**Biochemist:** The target is a carrier domain-containing protein from Ruminiclostridium.

Target sequence: MNEEIFQRLQKIFFTRFNIDFKSKSTMDYEKHLLGEDWGLKPRDLLVLFIDIESQFGISISEKEIERGNFSSINNLVRIISTETACKIGCGMR

Starting nanobody: QVQLVESGGGLVQPGGSLRLSCAASGITFSDYLMGWYRQAPGKQRELVARSLDDGSTYYADSVKGRFTISRDNDKSTVYLQMNSLKPEDTAVYYCNILIIDMRTGQLVTSWGQGTQVTVSS

The two are predicted to dock like this:
């Protein structure tokens, strides 16, 4: 469920970047993580990439990377949800 | 464009060890994520391990405790130490690099040509 994914992202962001989602609105979840509202640096995205793969036990697909979709909270939730479902039932894709 | 050259593959008996190397060239910045994937015949390519220069690492469950990724940042090289090898580890192993374009925030990726690892008695 996306709520569990969202809560685990909250913990990663608090632990790694000292960013509390309580200071954010739902409009912020569509905004680019490198933008002013989130303020992450490019290196922070690389750290986040590993943390997501490690903590969720997934491999983020090359297509998501190439299309620039590793970019906003809502996109991260979607990627994690898709890849987690694929890990369980979709080893043939 | 960044170029990756893998080496260190070969044939080993079950229980044996190999050390893979991947040297990157054409990098003019220090922030990049390197990793190893593998693809067995008839299967999809799967992530094996990733390393960032701050010591952050990821391992697939199937290799945890047996494989170790490490980096030599001075040589822009990543290594995969593979111990306790099993026949199911037989695959072509590919090196991969992820870079963030600092002006656009877009991820850029590149792949090596692959090195064969065969575990067979």
């Amino acid at each position: 469920m996306n709520e569990e994914i969202f809560q685990r992202l909250q913990k990663i962001f608090f632990t790694r970047f000292n960013i509390d989602f309580k200071s954010k609105s739902t409009m912020d979840y569509e905004k680019h993580l490198l933008g002013e509202d989130w303020g992450l640096k490019p290196r922070d995205l690389l750290v986040l990439f590993i943390d997501i793969e490690s903590q969720f036990g997934i491999s983020i697909s090359e297509k998501e990377i190439e299309r620039g979709n590793f970019s906003s909270i809502n996109n991260l939730v979607r990627i994690i949800s898709t890849e987690t479902a694929c890990k369980i039932g979709c080893g043939m894709r | 464009q960044v170029q990756l050259v893998e080496s260190g593959g070969g044939l080993v008996q079950p229980g044996g060890s190999l050390r893979l190397s991947c040297a990157a060239s054409g990098i003019t910045f220090s922030d990049y994520l390197m990793g190893w994937y593998r693809q067995a015949p008839g299967k999809q390519r799967e992530l094996v391990a990733r390393s960032l220069d701050d010591g952050s690492t990821y391992y697939a469950d199937s290799v945890k405790g047996r494989f170790t990724i490490s980096r030599d940042n001075d040589k822009s090289t990543v290594y995969l130490q593979m111990n306790s090898l099993k026949p199911e580890d037989t695959a072509v192993y590919y090196c991969n690099i992820l870079i963030i374009d600092m002006r656009t925030g877009q991820l850029v990726t590149s792949w090596g040509q692959g090195t064969q690892v065969t575990v067979s008695s």

**Structural biologist:** All structures and effects on binding here come from computed models of the complex, not from measurements.

**Biochemist:** Numbering sequentially along each chain, the first trial makes Y32L in CDR1 and R50L in CDR2. What happens?

**Structural biologist:** Predicted affinity falls sharply. The binder's Tyr32 only grazes target Leu46, but its Arg50 lies against target Phe49 and forms a salt bridge with Glu53. With both leucines in place, the nanobody cannot be positioned reliably. Losing the charge pair is the likelier cause, though the swaps aren't separated.

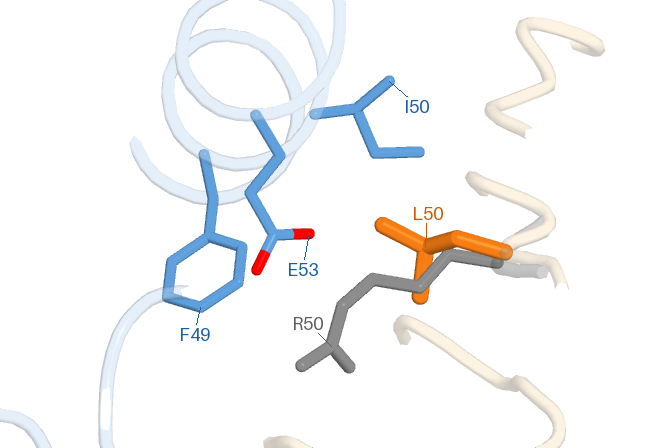
R50L, overlaid on the earlier design's pose, with the old side chain gray, the new one orange, and target Phe49, Ile50 and Glu53 blue. Only one of the repeated predictions is pictured each time, with dashes for its possible hydrogen bonds; the text follows the consensus of the predictions, so the two can differ.

**Biochemist:** What about L33I, in CDR1?

**Structural biologist:** It is predicted to bind worse than the start. Leu33 touches target Phe49 and Ile50, whereas isoleucine touches Leu46 and Ile50. The binder's Leu52 also loses target Leu46 and Val47, so branching nearer the backbone may unsettle the neighboring hydrophobic packing.

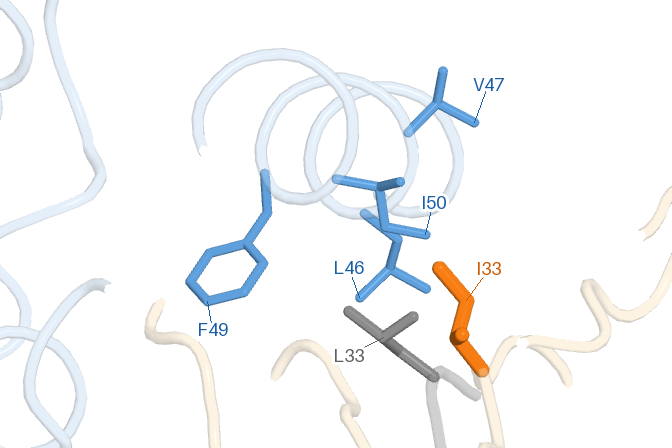
L33I beside target Leu46, Val47, Phe49 and Ile50.

**Biochemist:** And G105L, in CDR3?

**Structural biologist:** Predicted affinity is essentially unchanged, so the start remains the running best. Glycine skims target Leu34 and Leu45, while leucine rests against Leu34. That added nonpolar contact brings no evident benefit.

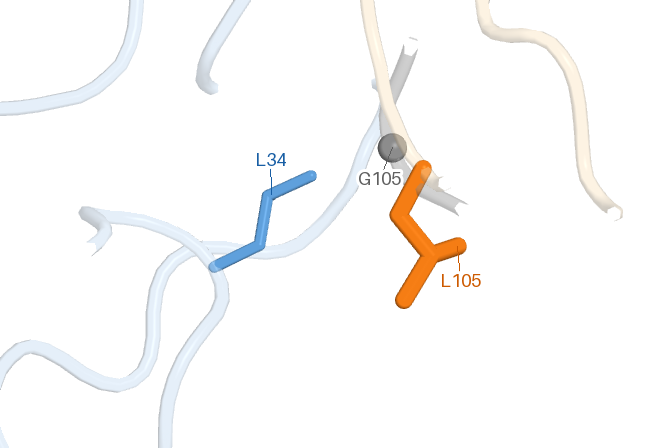
G105L beside target Leu34.

**Biochemist:** How do I99L and I100V fare together in CDR3?

**Structural biologist:** Predicted affinity rises greatly, and this becomes the running best. Ile99 has no consistent target contact, and Leu99 just brushes target Leu46. Val100 keeps Ile100's contacts with target Pro42 and Leu45 but gives up Leu46. Some packing disappears elsewhere too, so the contacts don't explain the gain. The loop may simply fit more comfortably.

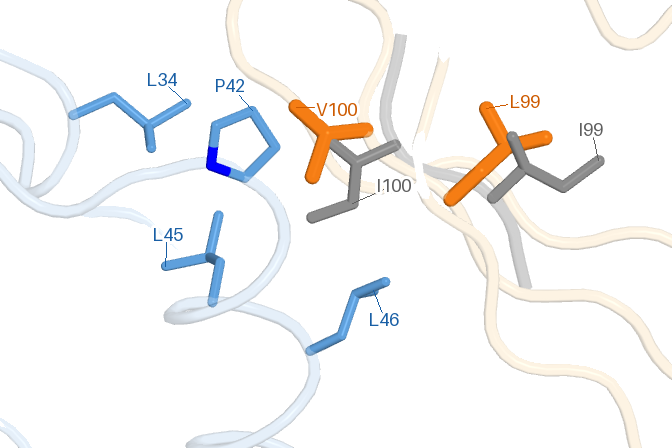
I99L and I100V with target Leu34, Pro42, Leu45 and Leu46.

**Biochemist:** From there, what do L33V and the CDR2 swap Y58M do?

**Structural biologist:** The result is expected to be a weaker binder. Valine at 33 trades target Ile50 for Leu46, which the binder's Leu52 stops touching. Methionine at 58 meets target Ile50, as tyrosine did. The shift resembles that of L33I, suggesting that leucine's shape suits position 33, although Y58M may contribute.

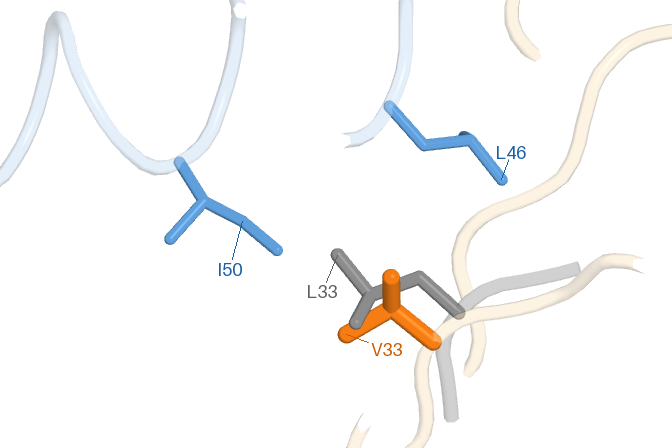
L33V with target Leu46 and Ile50.

**Biochemist:** What about F29V in CDR1 with T109S in CDR3?

**Structural biologist:** This design is predicted to bind better, and both swaps carry forward. Neither residue at 29 has a lasting target contact. Thr109 leans on target Glu62, whereas serine hydrogen-bonds to it and touches Ile65. Dropping the methyl group may let the hydroxyl face the carboxylate, but an indirect effect of F29V remains possible.

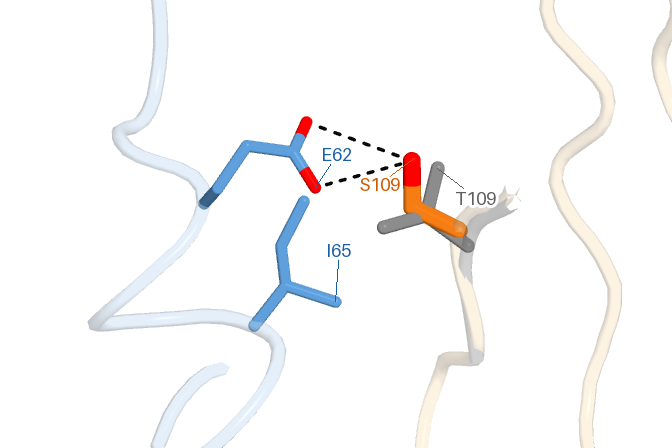
T109S with target Glu62 and Ile65.

**Biochemist:** How does the CDR3 swap L98R compare with that design?

**Structural biologist:** Predicted affinity holds about level, and the swap isn't kept. Leu98 sits against target Leu46 and Phe49. Arginine retains Phe49 and forms a salt bridge with Glu62, while the binder's Ser109 loses target Ile65. The new charge pair may just offset the lost packing.

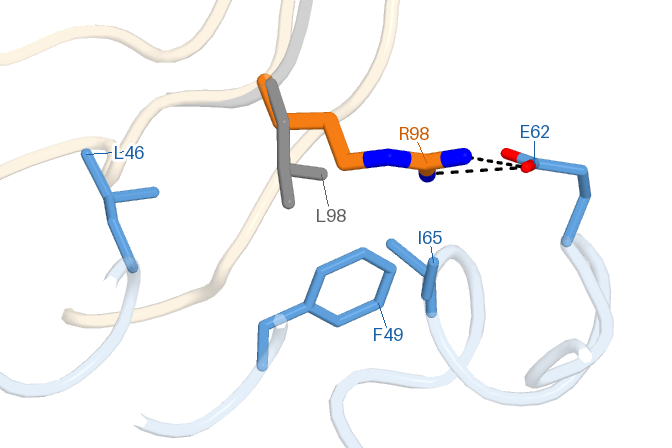
L98R among target Leu46, Phe49, Glu62 and Ile65.

**Biochemist:** And D31L, in CDR1, together with S109F?

**Structural biologist:** That is expected to be a much weaker binder. Leucine at 31 touches target Arg43 and Leu46 but cannot reproduce aspartate's salt bridge to Arg43. Phenylalanine at 109 contacts target Glu62 and Ile65 without serine's hydrogen bond. Each swap takes a polar partner away from a charged group, which extra packing probably cannot repay.

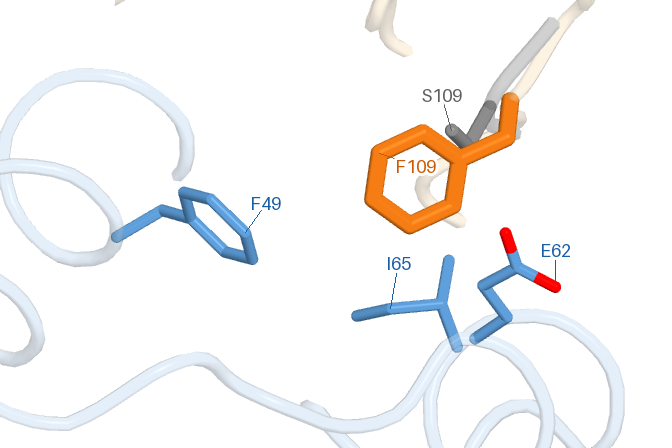
S109F with target Phe49, Glu62 and Ile65.

**Biochemist:** What comes of D54E in CDR2 with L107V in CDR3?

**Structural biologist:** Predicted affinity falls. Asp54 only grazes target Arg43 in the running best, and glutamate finds no stable partner. Leu107 lies against target Phe49 and Phe70, while valine touches Ile65 and Phe70. Valine may be too short to span both rings, though either swap could be responsible.

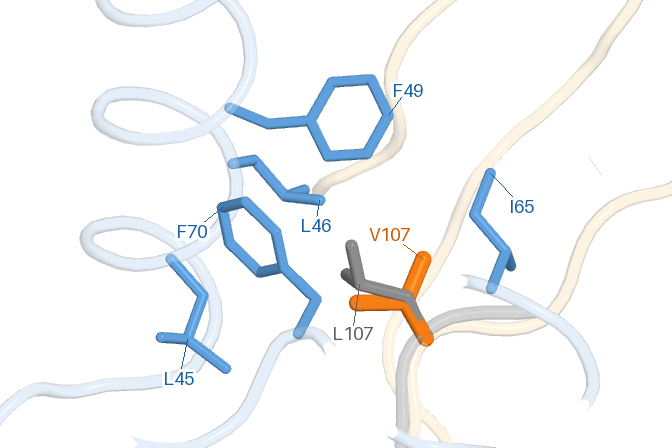
L107V among target Leu45, Leu46, Phe49, Ile65 and Phe70.

**Biochemist:** How about D31N with V100L?

**Structural biologist:** The pair is predicted to bind far worse. Asparagine is about aspartate's size but neutral, so the salt bridge to target Arg43 goes, leaving faint contact with Arg43 and Leu46. Leucine at 100 keeps target Pro42 but exchanges Leu45 for Leu34. Together with D31L, this suggests that the charge at 31 matters, although neither trial isolates it.

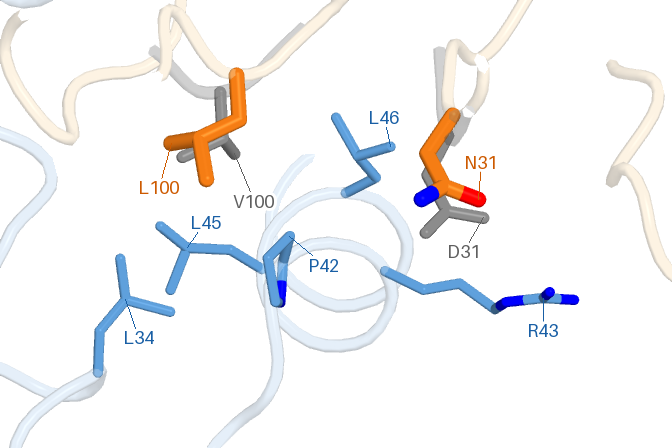
V100L and D31N with target Leu34, Pro42, Arg43, Leu45 and Leu46.

**Biochemist:** What does S109K do alone?

**Structural biologist:** Predicted affinity falls. Lysine still touches target Ile65 and replaces the hydrogen bond to Glu62 with a salt bridge. Restraining and partly desolvating a long, charged side chain may cost more than that bridge returns.

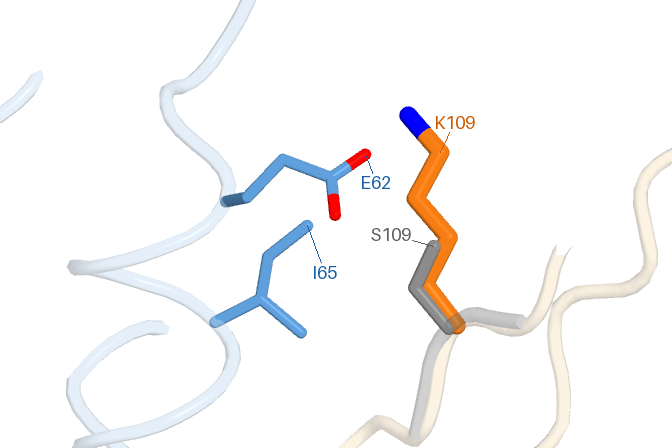
S109K beside target Glu62 and Ile65.

**Biochemist:** And L98W with Q106H, both in CDR3?

**Structural biologist:** This variant is expected to be a weaker binder. Tryptophan at 98 keeps target Phe49 but trades Leu46 for Ile65, which the binder's Ser109 no longer touches. Histidine at 106 rests on target Gly68, as glutamine does. The rearrangement hints that the bulky indole crowds its neighbors.

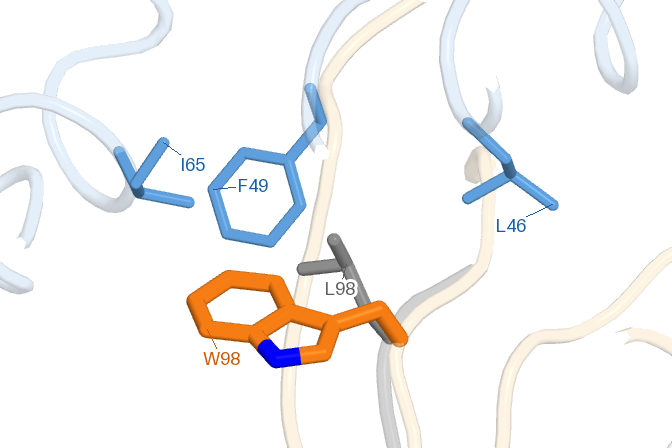
L98W with target Leu46, Phe49 and Ile65.

**Biochemist:** What happens with R50V and L107Y?

**Structural biologist:** Predicted affinity falls steeply. In the running best, Arg50 pairs with target Glu53, and Leu107 meets target Phe49 and Phe70. The variant has no dependable binding geometry, so its contacts can't be read. Both trials that remove Arg50 end this way, which points toward its salt bridge, though tyrosine may also fit poorly.

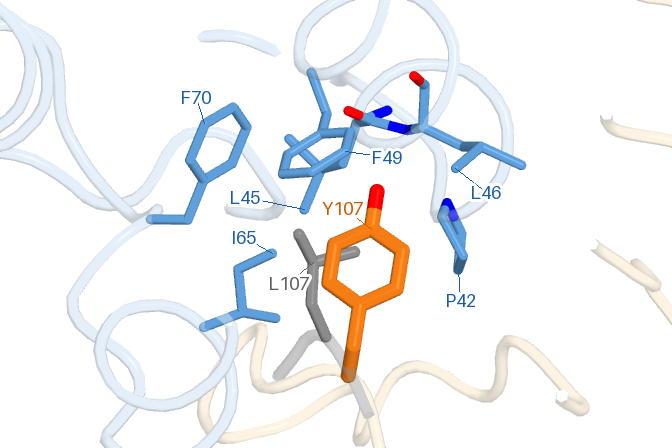
L107Y with target Pro42, Leu45, Leu46, Phe49, Ile65 and Phe70.

**Biochemist:** How does L99D with V100I turn out?

**Structural biologist:** It is predicted to bind much worse. Asp99 brushes target Leu46 just as leucine does, and Ile100 adds Leu46 to its contacts with target Pro42 and Leu45. However, hydrogen bonds vanish between the binder's Gly105 backbone and target His32, and between its Ser109 and target Glu62. A charge in this hydrophobic stretch may distort CDR3, though isoleucine's share is unknown.

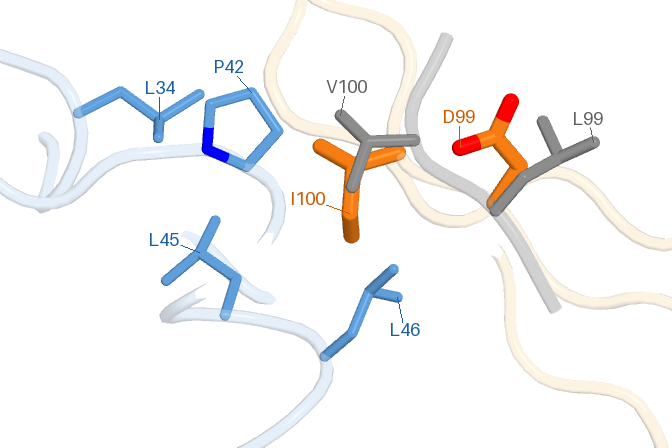
L99D and V100I near target Leu34, Pro42, Leu45 and Leu46.

**Biochemist:** And L99I with V100F, at the same positions?

**Structural biologist:** Predicted affinity falls. Ile99 loses the light touch on target Leu46, while Phe100 reaches target Leu34 as well as Pro42 and Leu45. Nearby, the binder's Leu98 loses target Leu46, and its Ser109 loses Ile65. Accommodating the ring may come at the expense of packing along the loop.

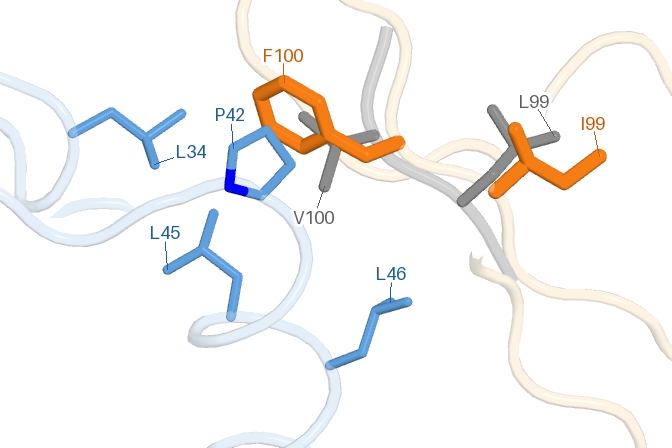
L99I and V100F near target Leu34, Pro42, Leu45 and Leu46.

**Biochemist:** What about Q106H by itself?

**Structural biologist:** It is expected to be a stronger binder and becomes the running best. Histidine keeps glutamine's contact with target Gly68, and the binder's Asp54 now settles against target Arg43. The local contacts don't explain the improvement, but the result implicates tryptophan in the earlier pairing with L98W.

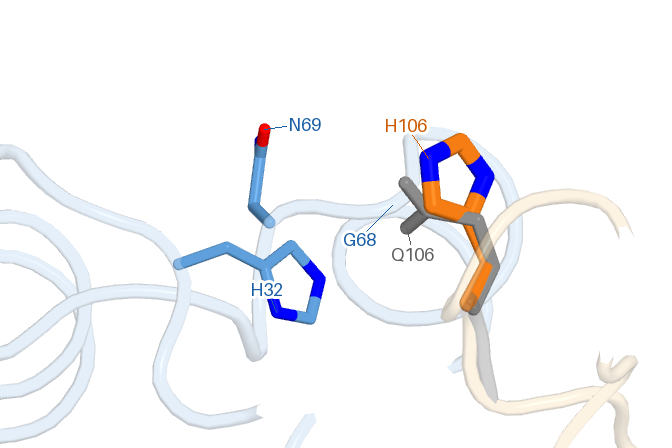
Q106H with target His32, Gly68 and Asn69.

**Biochemist:** What does D101N, in CDR3, do?

**Structural biologist:** It is predicted to bind worse. Neither aspartate nor asparagine contacts the target consistently, so the interface offers no direct explanation. Loop shape or longer-range electrostatics might be involved.

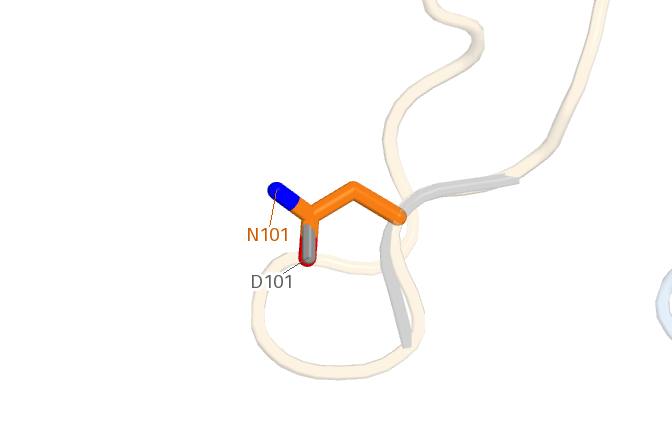
D101N, with no target residue near enough to draw.

**Biochemist:** Which design comes out best overall?

**Structural biologist:** The one carrying F29V, I99L, I100V, Q106H and T109S. It is predicted to bind far better than the start, and its interface is modelled with confidence.

Final sequence: QVQLVESGGGLVQPGGSLRLSCAASGITVSDYLMGWYRQAPGKQRELVARSLDDGSTYYADSVKGRFTISRDNDKSTVYLQMNSLKPEDTAVYYCNILLVDMRTGHLVSSWGQGTQVTVSS

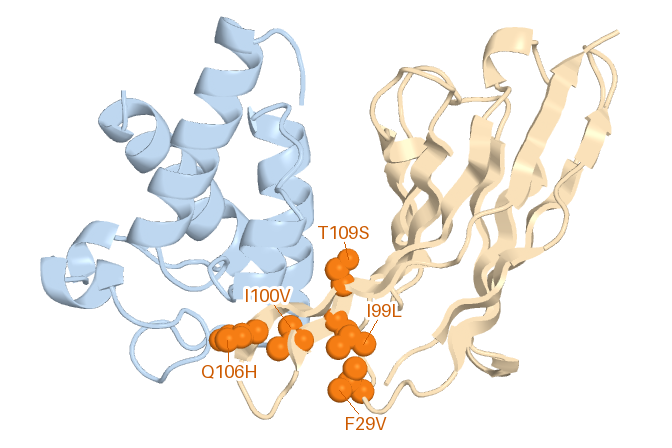
The whole final complex, with the target pale blue, the binder pale orange and the side chains changed from the start as orange spheres.

**Biochemist:** So what does this target want from a binder?

**Structural biologist:** The predictions favor hydrophobic packing flanked by matched charges. The binder's Arg50 pairs with target Glu53, and its Asp31, Asp53 and Asp54 gather around target Arg43.

For the packing, they favor moderately sized aliphatic side chains. Binder leucines at 33, 52, 98 and 107 together cover target Leu46, Phe49, Ile50, Ile65 and Phe70, with the binder's Tyr58 also on Ile50. In CDR3, Leu99 with Val100 is the best combination tried, the valine meeting target Pro42 and Leu45.

Among polar contacts, the favored design hydrogen-bonds to target Glu62 through its small Ser109 and framework Trp111, and to target His32 through its Gly105 backbone. Histidine is preferred to glutamine at binder position 106, and aspartate to asparagine at 101.

On the binder, single swaps argue against isoleucine at 33 and lysine at 109, and comparison between trials argues against tryptophan at 98. Paired swaps suggest, less certainly, that one should avoid removing the charges at 31 and 50, putting a charge at 99, enlarging 100 or shortening 107. An extra contact or salt bridge is no guarantee of higher predicted affinity here, especially when it displaces an existing interaction.